The target was uS9, a protein of the small ribosomal subunit. The site in question combined strand residues, acidic loops and a few helix positions, and the binder facing it was a nanobody.

Target sequence: MAKDDRFIATGKRKRSVARVIILPGDGQISINDREIEEYFPRARHRTVVNSPLVATGYESNVNIKIRVHGGGISGQAGAVRHGIARALTEVDPELRPELKRRGFLTRDARAKERRKAGLKKARKRPQFSKR

Starting nanobody: QVQLVESGGGMVQPGGSLRLSCAASGFTFSFKNMSWVRRAPGKGPEWVSYIRLGGSEVIYADSVKGRFTISRDNAKNTLYLQMNSLKPEDTALYYCARNRGSPRTEFDYWGQGTQVTVSS

Structure prediction before any mutation:
């Protein structure tokens, strides 16, 4: 495959960050050089990771290489889902309405809203001068 | 813009051969399943053949199986249909179609078509 047949996107969830590379293929998924079943042994996480592929019918049409770091396993599954969804919109922009309808293009509105609203003031120093 | 441009049609005698081409542009061709669809005079569209994005699976309508061969060249963004042993009932306008998901029935783009006429 030529290099211009690959699409790259970043996904994020909580503290997790995933770099996702999508290529034409037959459904092989590699996460940090591991098979998906090895990296995500719990089915609920594999369902999260596969959901944008199932929603668009691409689960057997692509190979995906993923580098993910940070956060816990659930956050990493969410970051991977977000990255796959974003990469799929680059592969075929017409997938965007379905991916948006399913909420796969938003990493976490609650977490993002808390960071905007709270983090600007989160570092107030304690004002203890007495006892 | 998605564009699909068919060529290679023409008039042939029964038993003859034609090779259709479809030039694709405006999308990442290598990520899409593709089909050939035909419309005979006075009839509705008939799915002819399908090829998976990597070329690993091909499917044919029973009426053309053994006579037609679908192929693709992802480096040239081109879909092909080799038609051998042509019959008068193969006379139709042939369209290159891009599949959404299911191999036969869900297309999101097609070209203007190229006419194939098999005169008896």
């Amino acid at each position: 495959m030529a290099k211009d047949d690959r699409f790259i996107a970043t996904g994020k969830r909580k503290r997790s960050v995933a770099r996702v590379i999508i290529l034409p293929g037959d459904g092989q998924i590699s996460i940090n050089d591991r098979e998906i079943e090895e990296y995500f042994p719990r089915a609920r996480h594999r369902t999260v990771v596969n959901s944008p592929l199932v929603a668009t019918g691409y689960e057997s049409n692509v190979n995906i290489k993923i580098r993910v770091h940070g956060g816990g396993i659930s956050g990493q599954a969410g970051a991977v889902r977000h990255g796959i969804a974003r990469a799929l919109t680059e592969v075929d922009p017409e997938l965007r309405p379905e991916l948006k309808r399913r909420g796969f293009l938003t990493r976490d509105a609650r977490a993002k809203e808390r960071r905007k609203a709270g983090l600007k003031k989160a570092r107030k120093r304690p004002q203890f001068s007495k006892r | 813009q998605v564009q699909l441009v068919e060529s290679g049609g023409g008039m042939v005698q029964p038993g003859g051969s034609l090779r259709l081409s479809c030039a694709a542009s405006g999308f990442t061709f290598s990520f899409k399943n593709m089909s050939w669809v035909r419309r005979a005079p006075g009839k509705g569209p008939e799915w002819v053949s399908y090829i998976r994005l990597g070329g690993s699976e091909v499917i044919y309508a029973d009426s053309v199986k053994g006579r037609f061969t679908i192929s693709r060249d992802n480096a040239k963004n081109t879909l092909y249909l080799q038609m051998n042993s042509l019959k008068p009932e193969d006379t139709a306008l042939y369209y290159c179609a891009r599949n959404r998901g299911s191999p036969r029935t869900e297309f999101d783009y097609w070209g203007q078509g190229t006419q194939v006429t098999v005169s008896s």

On the target, Phe7, Ile22, Leu23, Pro24, Val62 and Val91 formed a hydrophobic patch, accompanied by acidic Asp5, Asp26, Asp92 and Glu94 and a loop running from Gly57 to Asn61. Numbering is sequential along each chain, not by an antibody scheme.

Each mutant carried one substitution in the template, meaning the best design up to that point. All structures and effects described here were predicted by computation, and none was measured in the lab.

## Mutant 1: Thr28 to Ser

Changing threonine 28 to serine in CDR1 gave higher predicted affinity. Both residues rested against the target's Phe7, but serine added a hydrogen bond to the backbone of Val91, perhaps because its hydroxyl could turn more freely without the methyl group. This mutant became the template.

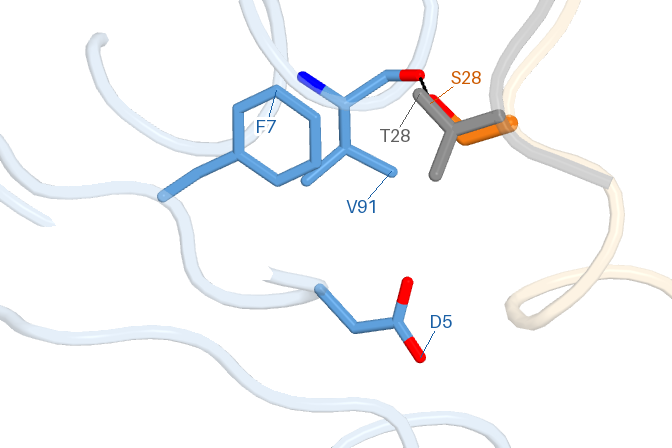
Threonine 28 (gray) to serine (orange), with target residues Asp5, Phe7 and Val91 in blue. Each close-up shows one of several predicted models, with close polar atoms joined by dashes; some don't hold up in repeat predictions, and the text doesn't count them.

## Mutant 2: Phe31 to Met

The substitution of phenylalanine 31 to methionine, also in CDR1, was computed to be strongly unfavorable. The ring had nestled among the target's Asp5, Phe7, Ile22, Leu23, Pro24, Val62 and Val91, whereas the mutant could not be placed reliably. A flexible chain probably could not replace that broad, flat surface.

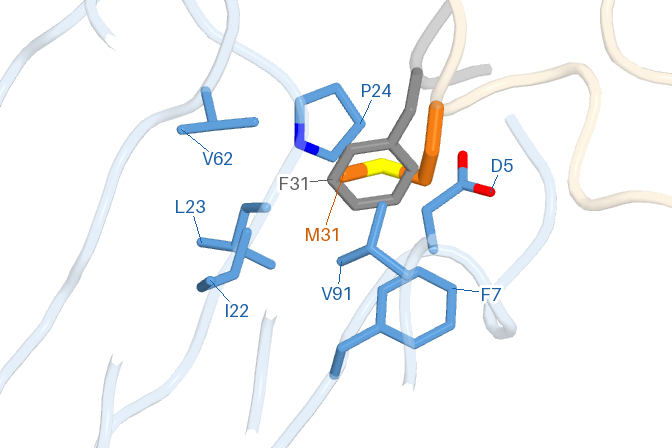
Phenylalanine 31 to methionine, with target residues including Phe7, Pro24, Val62 and Val91.

## Mutant 3: Arg52 to Tyr

In CDR2, arginine 52 to tyrosine made predicted affinity much lower. Arginine had hydrogen bonded to the backbone of the target's Ser60, and no convincing complex emerged with tyrosine. A rigid ring may be unable to reach the backbone as arginine's long side chain did.

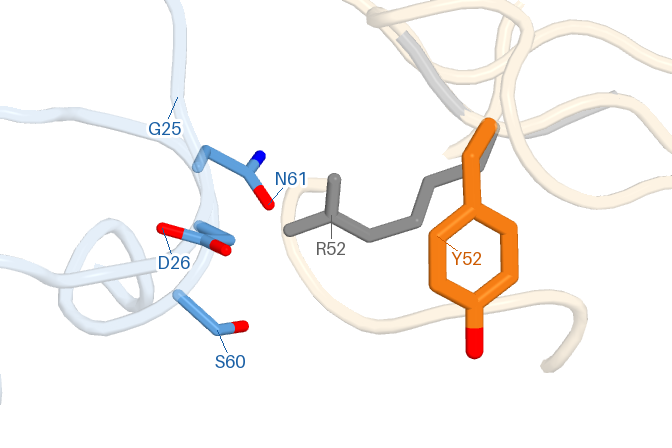
Arginine 52 to tyrosine, overlaid on the template's pose beside target Gly25, Asp26, Ser60 and Asn61.

## Mutant 4: Pro103 to Ser

With proline 103 changed to serine in CDR3, predicted affinity was much higher. Neither residue made a lasting contact with the target, so direct contacts did not explain this. Proline restricts the backbone, and removing it may have let the loop settle better. Ser103 was carried forward.

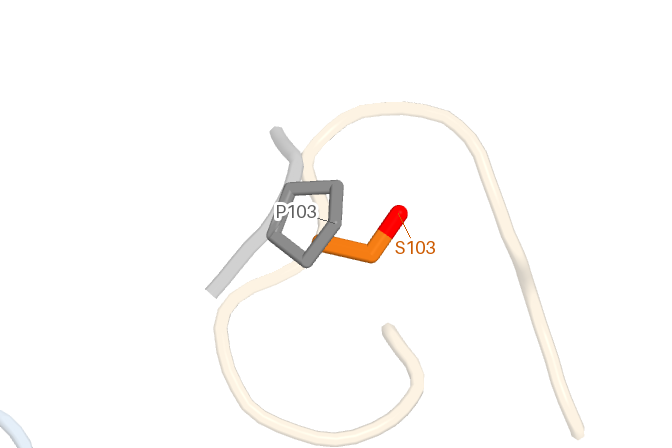
Proline 103 to serine, with no target residue near enough to show.

## Mutant 5: Leu53 to Arg

Leucine 53 to arginine was computed to be highly unfavorable. This CDR2 leucine had lain against the target's Pro24, Gly25 and Asn61, and the mutant had no dependable binding mode. A long, charged side chain likely fitted poorly where a compact hydrophobic one had sat.

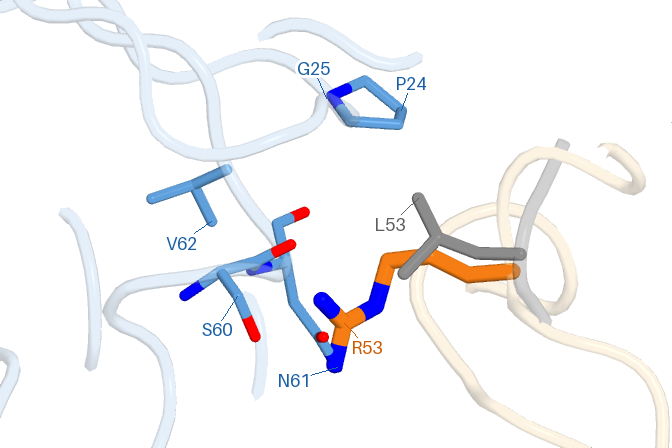
Leucine 53 to arginine, overlaid on the template's pose near target Pro24, Gly25 and Asn61.

## Mutant 6: Phe31 to Leu

Switching phenylalanine 31 to leucine lowered predicted affinity sharply. With the ring gone from the target's hydrophobic patch, the nanobody's placement became uncertain. Leucine, like methionine, is nonpolar, which suggested that size and shape mattered here along with hydrophobicity.

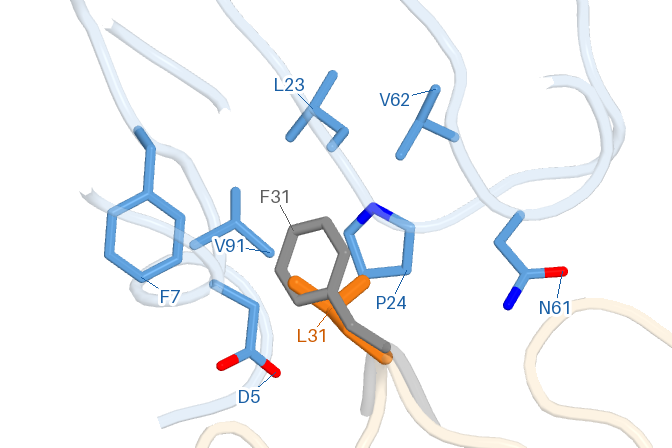
Phenylalanine 31 to leucine, overlaid on the template's pose among target Phe7, Pro24, Val62 and Val91.

## Mutant 7: Arg52 to Ile

For arginine 52 to isoleucine, predicted affinity was far lower. The template's arginine hydrogen bonded to the target backbone at Gly25 and Ser60, while the mutant yielded no trustworthy complex. Isoleucine's side chain cannot form such bonds, and together with tyrosine it pointed to a need for both reach and hydrogen bond donors.

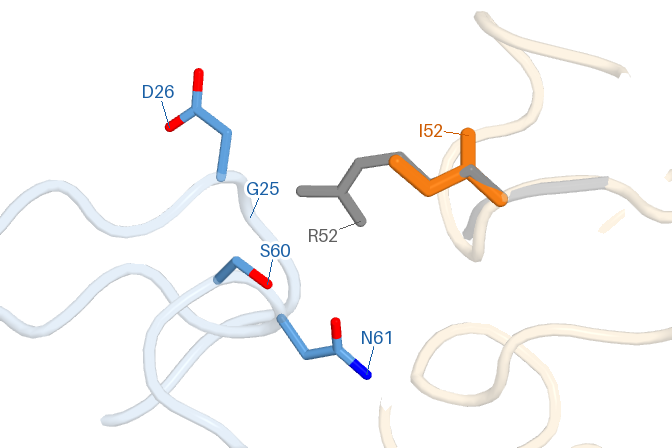
Arginine 52 to isoleucine, overlaid on the template's pose with target Gly25, Asp26, Ser60 and Asn61.

## Mutant 8: Asn33 to Arg

Changing asparagine 33 to arginine in CDR1 was computed to be very unfavorable. Asparagine had only grazed the target's Asn61, yet the mutant could not be positioned with confidence. So faint a contact seemed a small loss, and crowding by the larger arginine was a likelier cause.

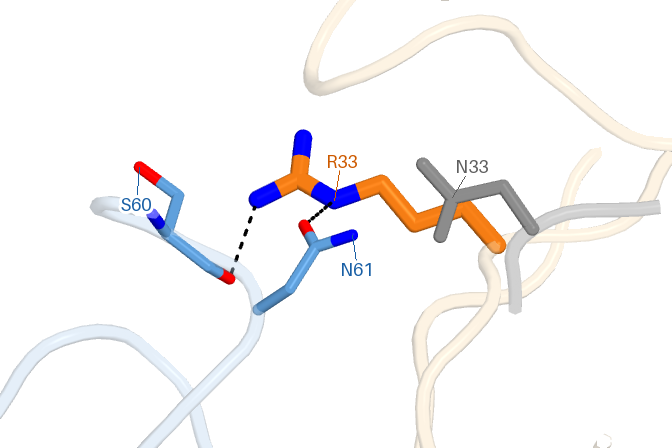
Asparagine 33 to arginine, next to target Ser60 and Asn61.

## Mutant 9: Gly54 to Asp

Glycine 54 to aspartate, in CDR2, led to higher predicted affinity. Contacts offered no explanation, as neither residue engaged the target consistently. One possibility is that replacing flexible glycine steadied the loop bearing the nanobody's Arg52 and Leu53. Asp54 joined the template.

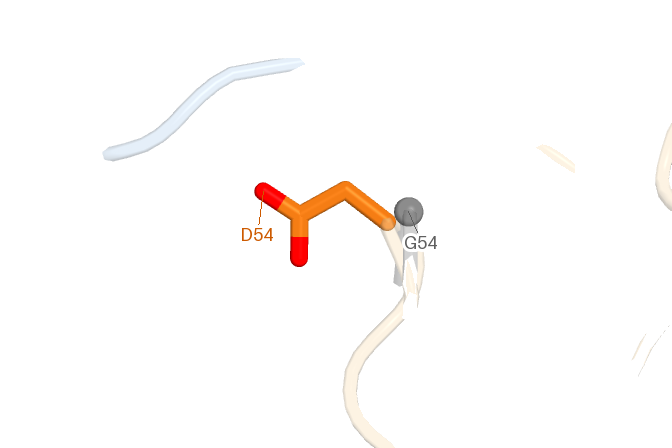
Glycine 54 to aspartate, with the earlier nanobody overlaid on the new pose and no target residue close enough to draw.

## Mutant 10: Ser102 to Val

When serine 102 was changed to valine in CDR3, predicted affinity was lower. Serine had hydrogen bonded to the backbone of the target's Gly57 through both its own backbone and its hydroxyl. Valine merely brushed Gly57, Ser60 and Asn61. It lacks a hydroxyl, and its branching may also have disturbed the backbone pairing.

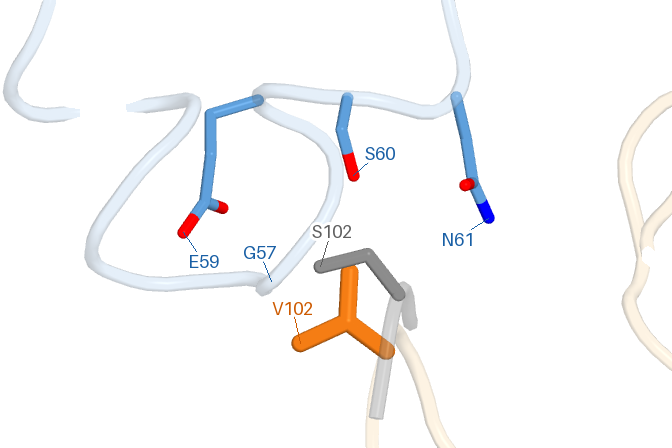
Serine 102 to valine, facing target Gly57, Glu59, Ser60 and Asn61.

## Mutant 11: Glu106 to Lys

Glutamate 106 to lysine left predicted affinity essentially unchanged. This CDR3 position had no persistent target contact with either residue, which probably explains why even a charge reversal was tolerated. The template kept glutamate.

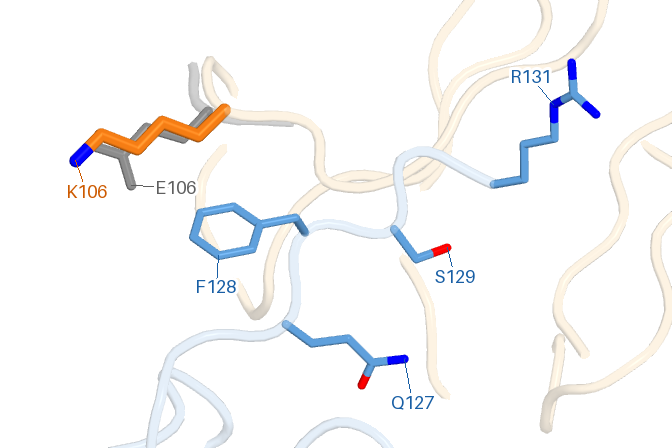
Glutamate 106 to lysine, with target Gln127, Phe128, Ser129 and Arg131.

## Mutant 12: Ser28 to Thr

Returning serine 28 to threonine was computed to be neutral. Contact with the target's Phe7 remained and the hydrogen bond to Val91 disappeared, while the nanobody's Arg98 gained a salt bridge to the target's Glu94. That may have offset the loss, so serine's earlier advantage seemed to depend on context. Ser28 stayed in the template.

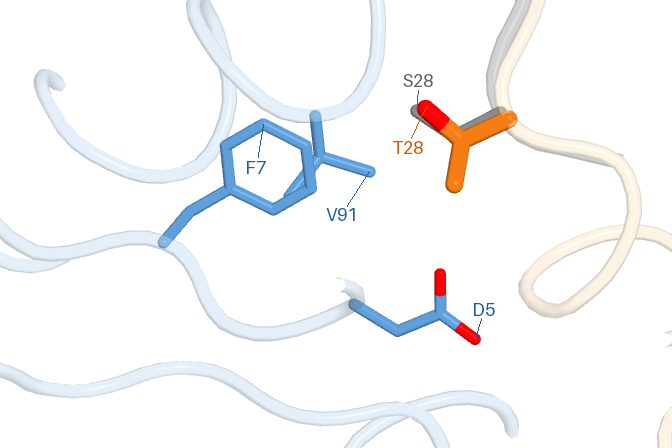
Serine 28 to threonine, beside target Asp5, Phe7 and Val91.

## Mutant 13: Phe107 to Tyr

After the substitution of phenylalanine 107 to tyrosine in CDR3, predicted affinity was about the same. Phenylalanine had no stable contact, and tyrosine only skimmed Ser129, Lys130 and Arg131 at the target's C-terminus, apparently too lightly to matter. It was not retained.

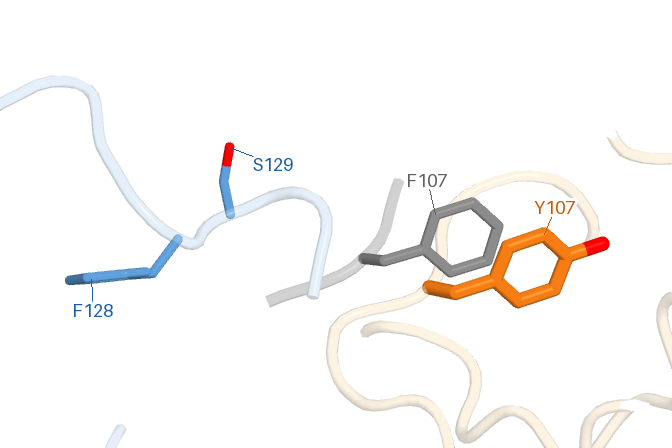
Phenylalanine 107 to tyrosine, near target Phe128 and Ser129.

## Mutant 14: Thr105 to Ser

Threonine 105 to serine, again in CDR3, made no appreciable difference to predicted affinity. Threonine had lacked a regular partner, while serine made glancing contact with the target's Lys130. The nanobody's Arg100 also came near the target's like-charged Arg125, with no evident net cost. The template kept threonine.

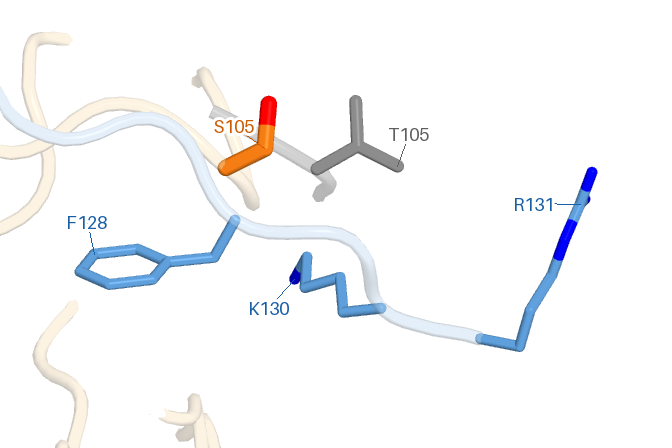
Threonine 105 to serine, with target Phe128, Lys130 and Arg131.

## Mutant 15: Ser30 to Thr

In CDR1, serine 30 to threonine was computed to be roughly neutral. A hydrogen bond to the target's Asp5 gave way to faint contacts with Asp5 and Pro24, suggesting that the bond contributed little. Serine remained in place.

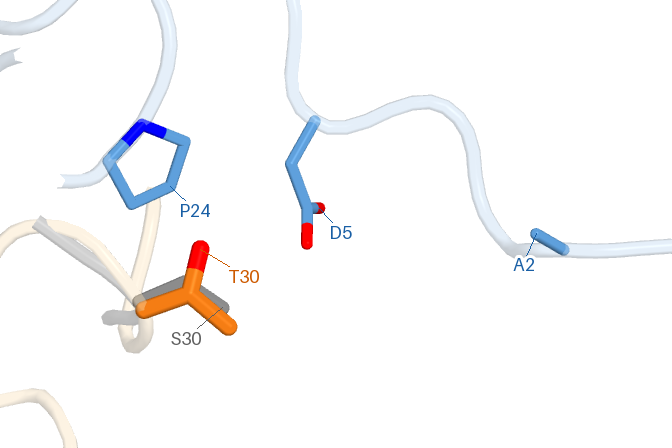
Serine 30 to threonine, alongside target Ala2, Asp5 and Pro24.

## Mutant 16: Phe31 to Val

Changing phenylalanine 31 to valine gave much lower predicted affinity. Valine preserved a backbone hydrogen bond to the target's Asn61 and still met Pro24 and Val91, but lost Asp5, Phe7, Ile22, Leu23 and Val62. It appeared too small to span the patch.

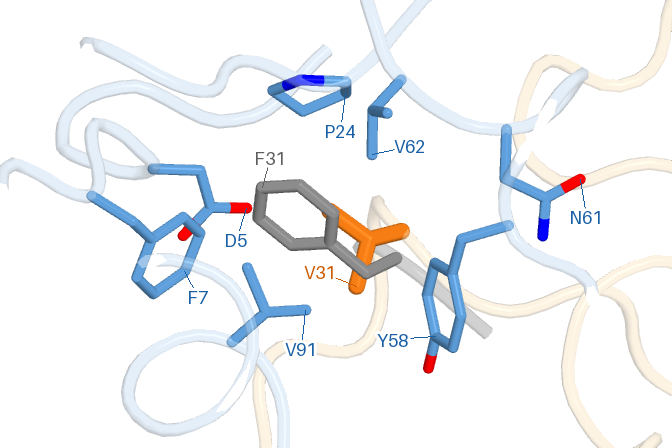
Phenylalanine 31 to valine, with target residues including Phe7, Pro24, Asn61 and Val91.

## The final design

The best design overall combined threonine 28 to serine, proline 103 to serine and glycine 54 to aspartate. Its predicted affinity was much higher than the starting nanobody's, and its interface was modelled with confidence.

Final sequence: QVQLVESGGGMVQPGGSLRLSCAASGFSFSFKNMSWVRRAPGKGPEWVSYIRLDGSEVIYADSVKGRFTISRDNAKNTLYLQMNSLKPEDTALYYCARNRGSSRTEFDYWGQGTQVTVSS

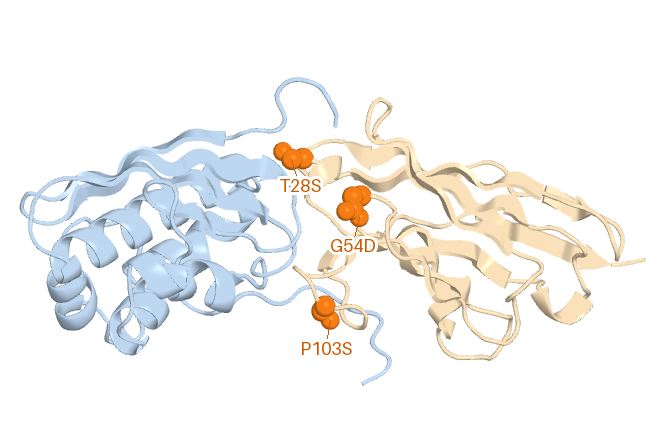
The whole final complex, with the target in pale blue, the nanobody in pale orange and the side chains that differ from the start as orange spheres.

Against this target, the predictions favored a binder with aromatic Phe31 covering the hydrophobic patch, long Arg52 donating hydrogen bonds to the target's loop backbone, compact nonpolar Leu53 against the target's Pro24, and small polar Ser102 paired with the target's Gly57. The nanobody's Lys32 and Arg98 formed salt bridges with the target's Asp92, and its Tyr109 hydrogen bonded to the target's Glu94, although no mutant tested these positions.

Away from direct contact, the predictions preferred serine to proline at binder position 103 and aspartate to glycine at 54. Serine at 28 matched or bettered threonine, and positions 30, 105, 106 and 107 tolerated the one substitution each received. The changes to avoid, by these predictions, were trading the ring at 31 for an aliphatic side chain, replacing Arg52 with tyrosine or isoleucine, putting valine at 102, and introducing bulky arginine at 33 or 53, despite the site's acidity.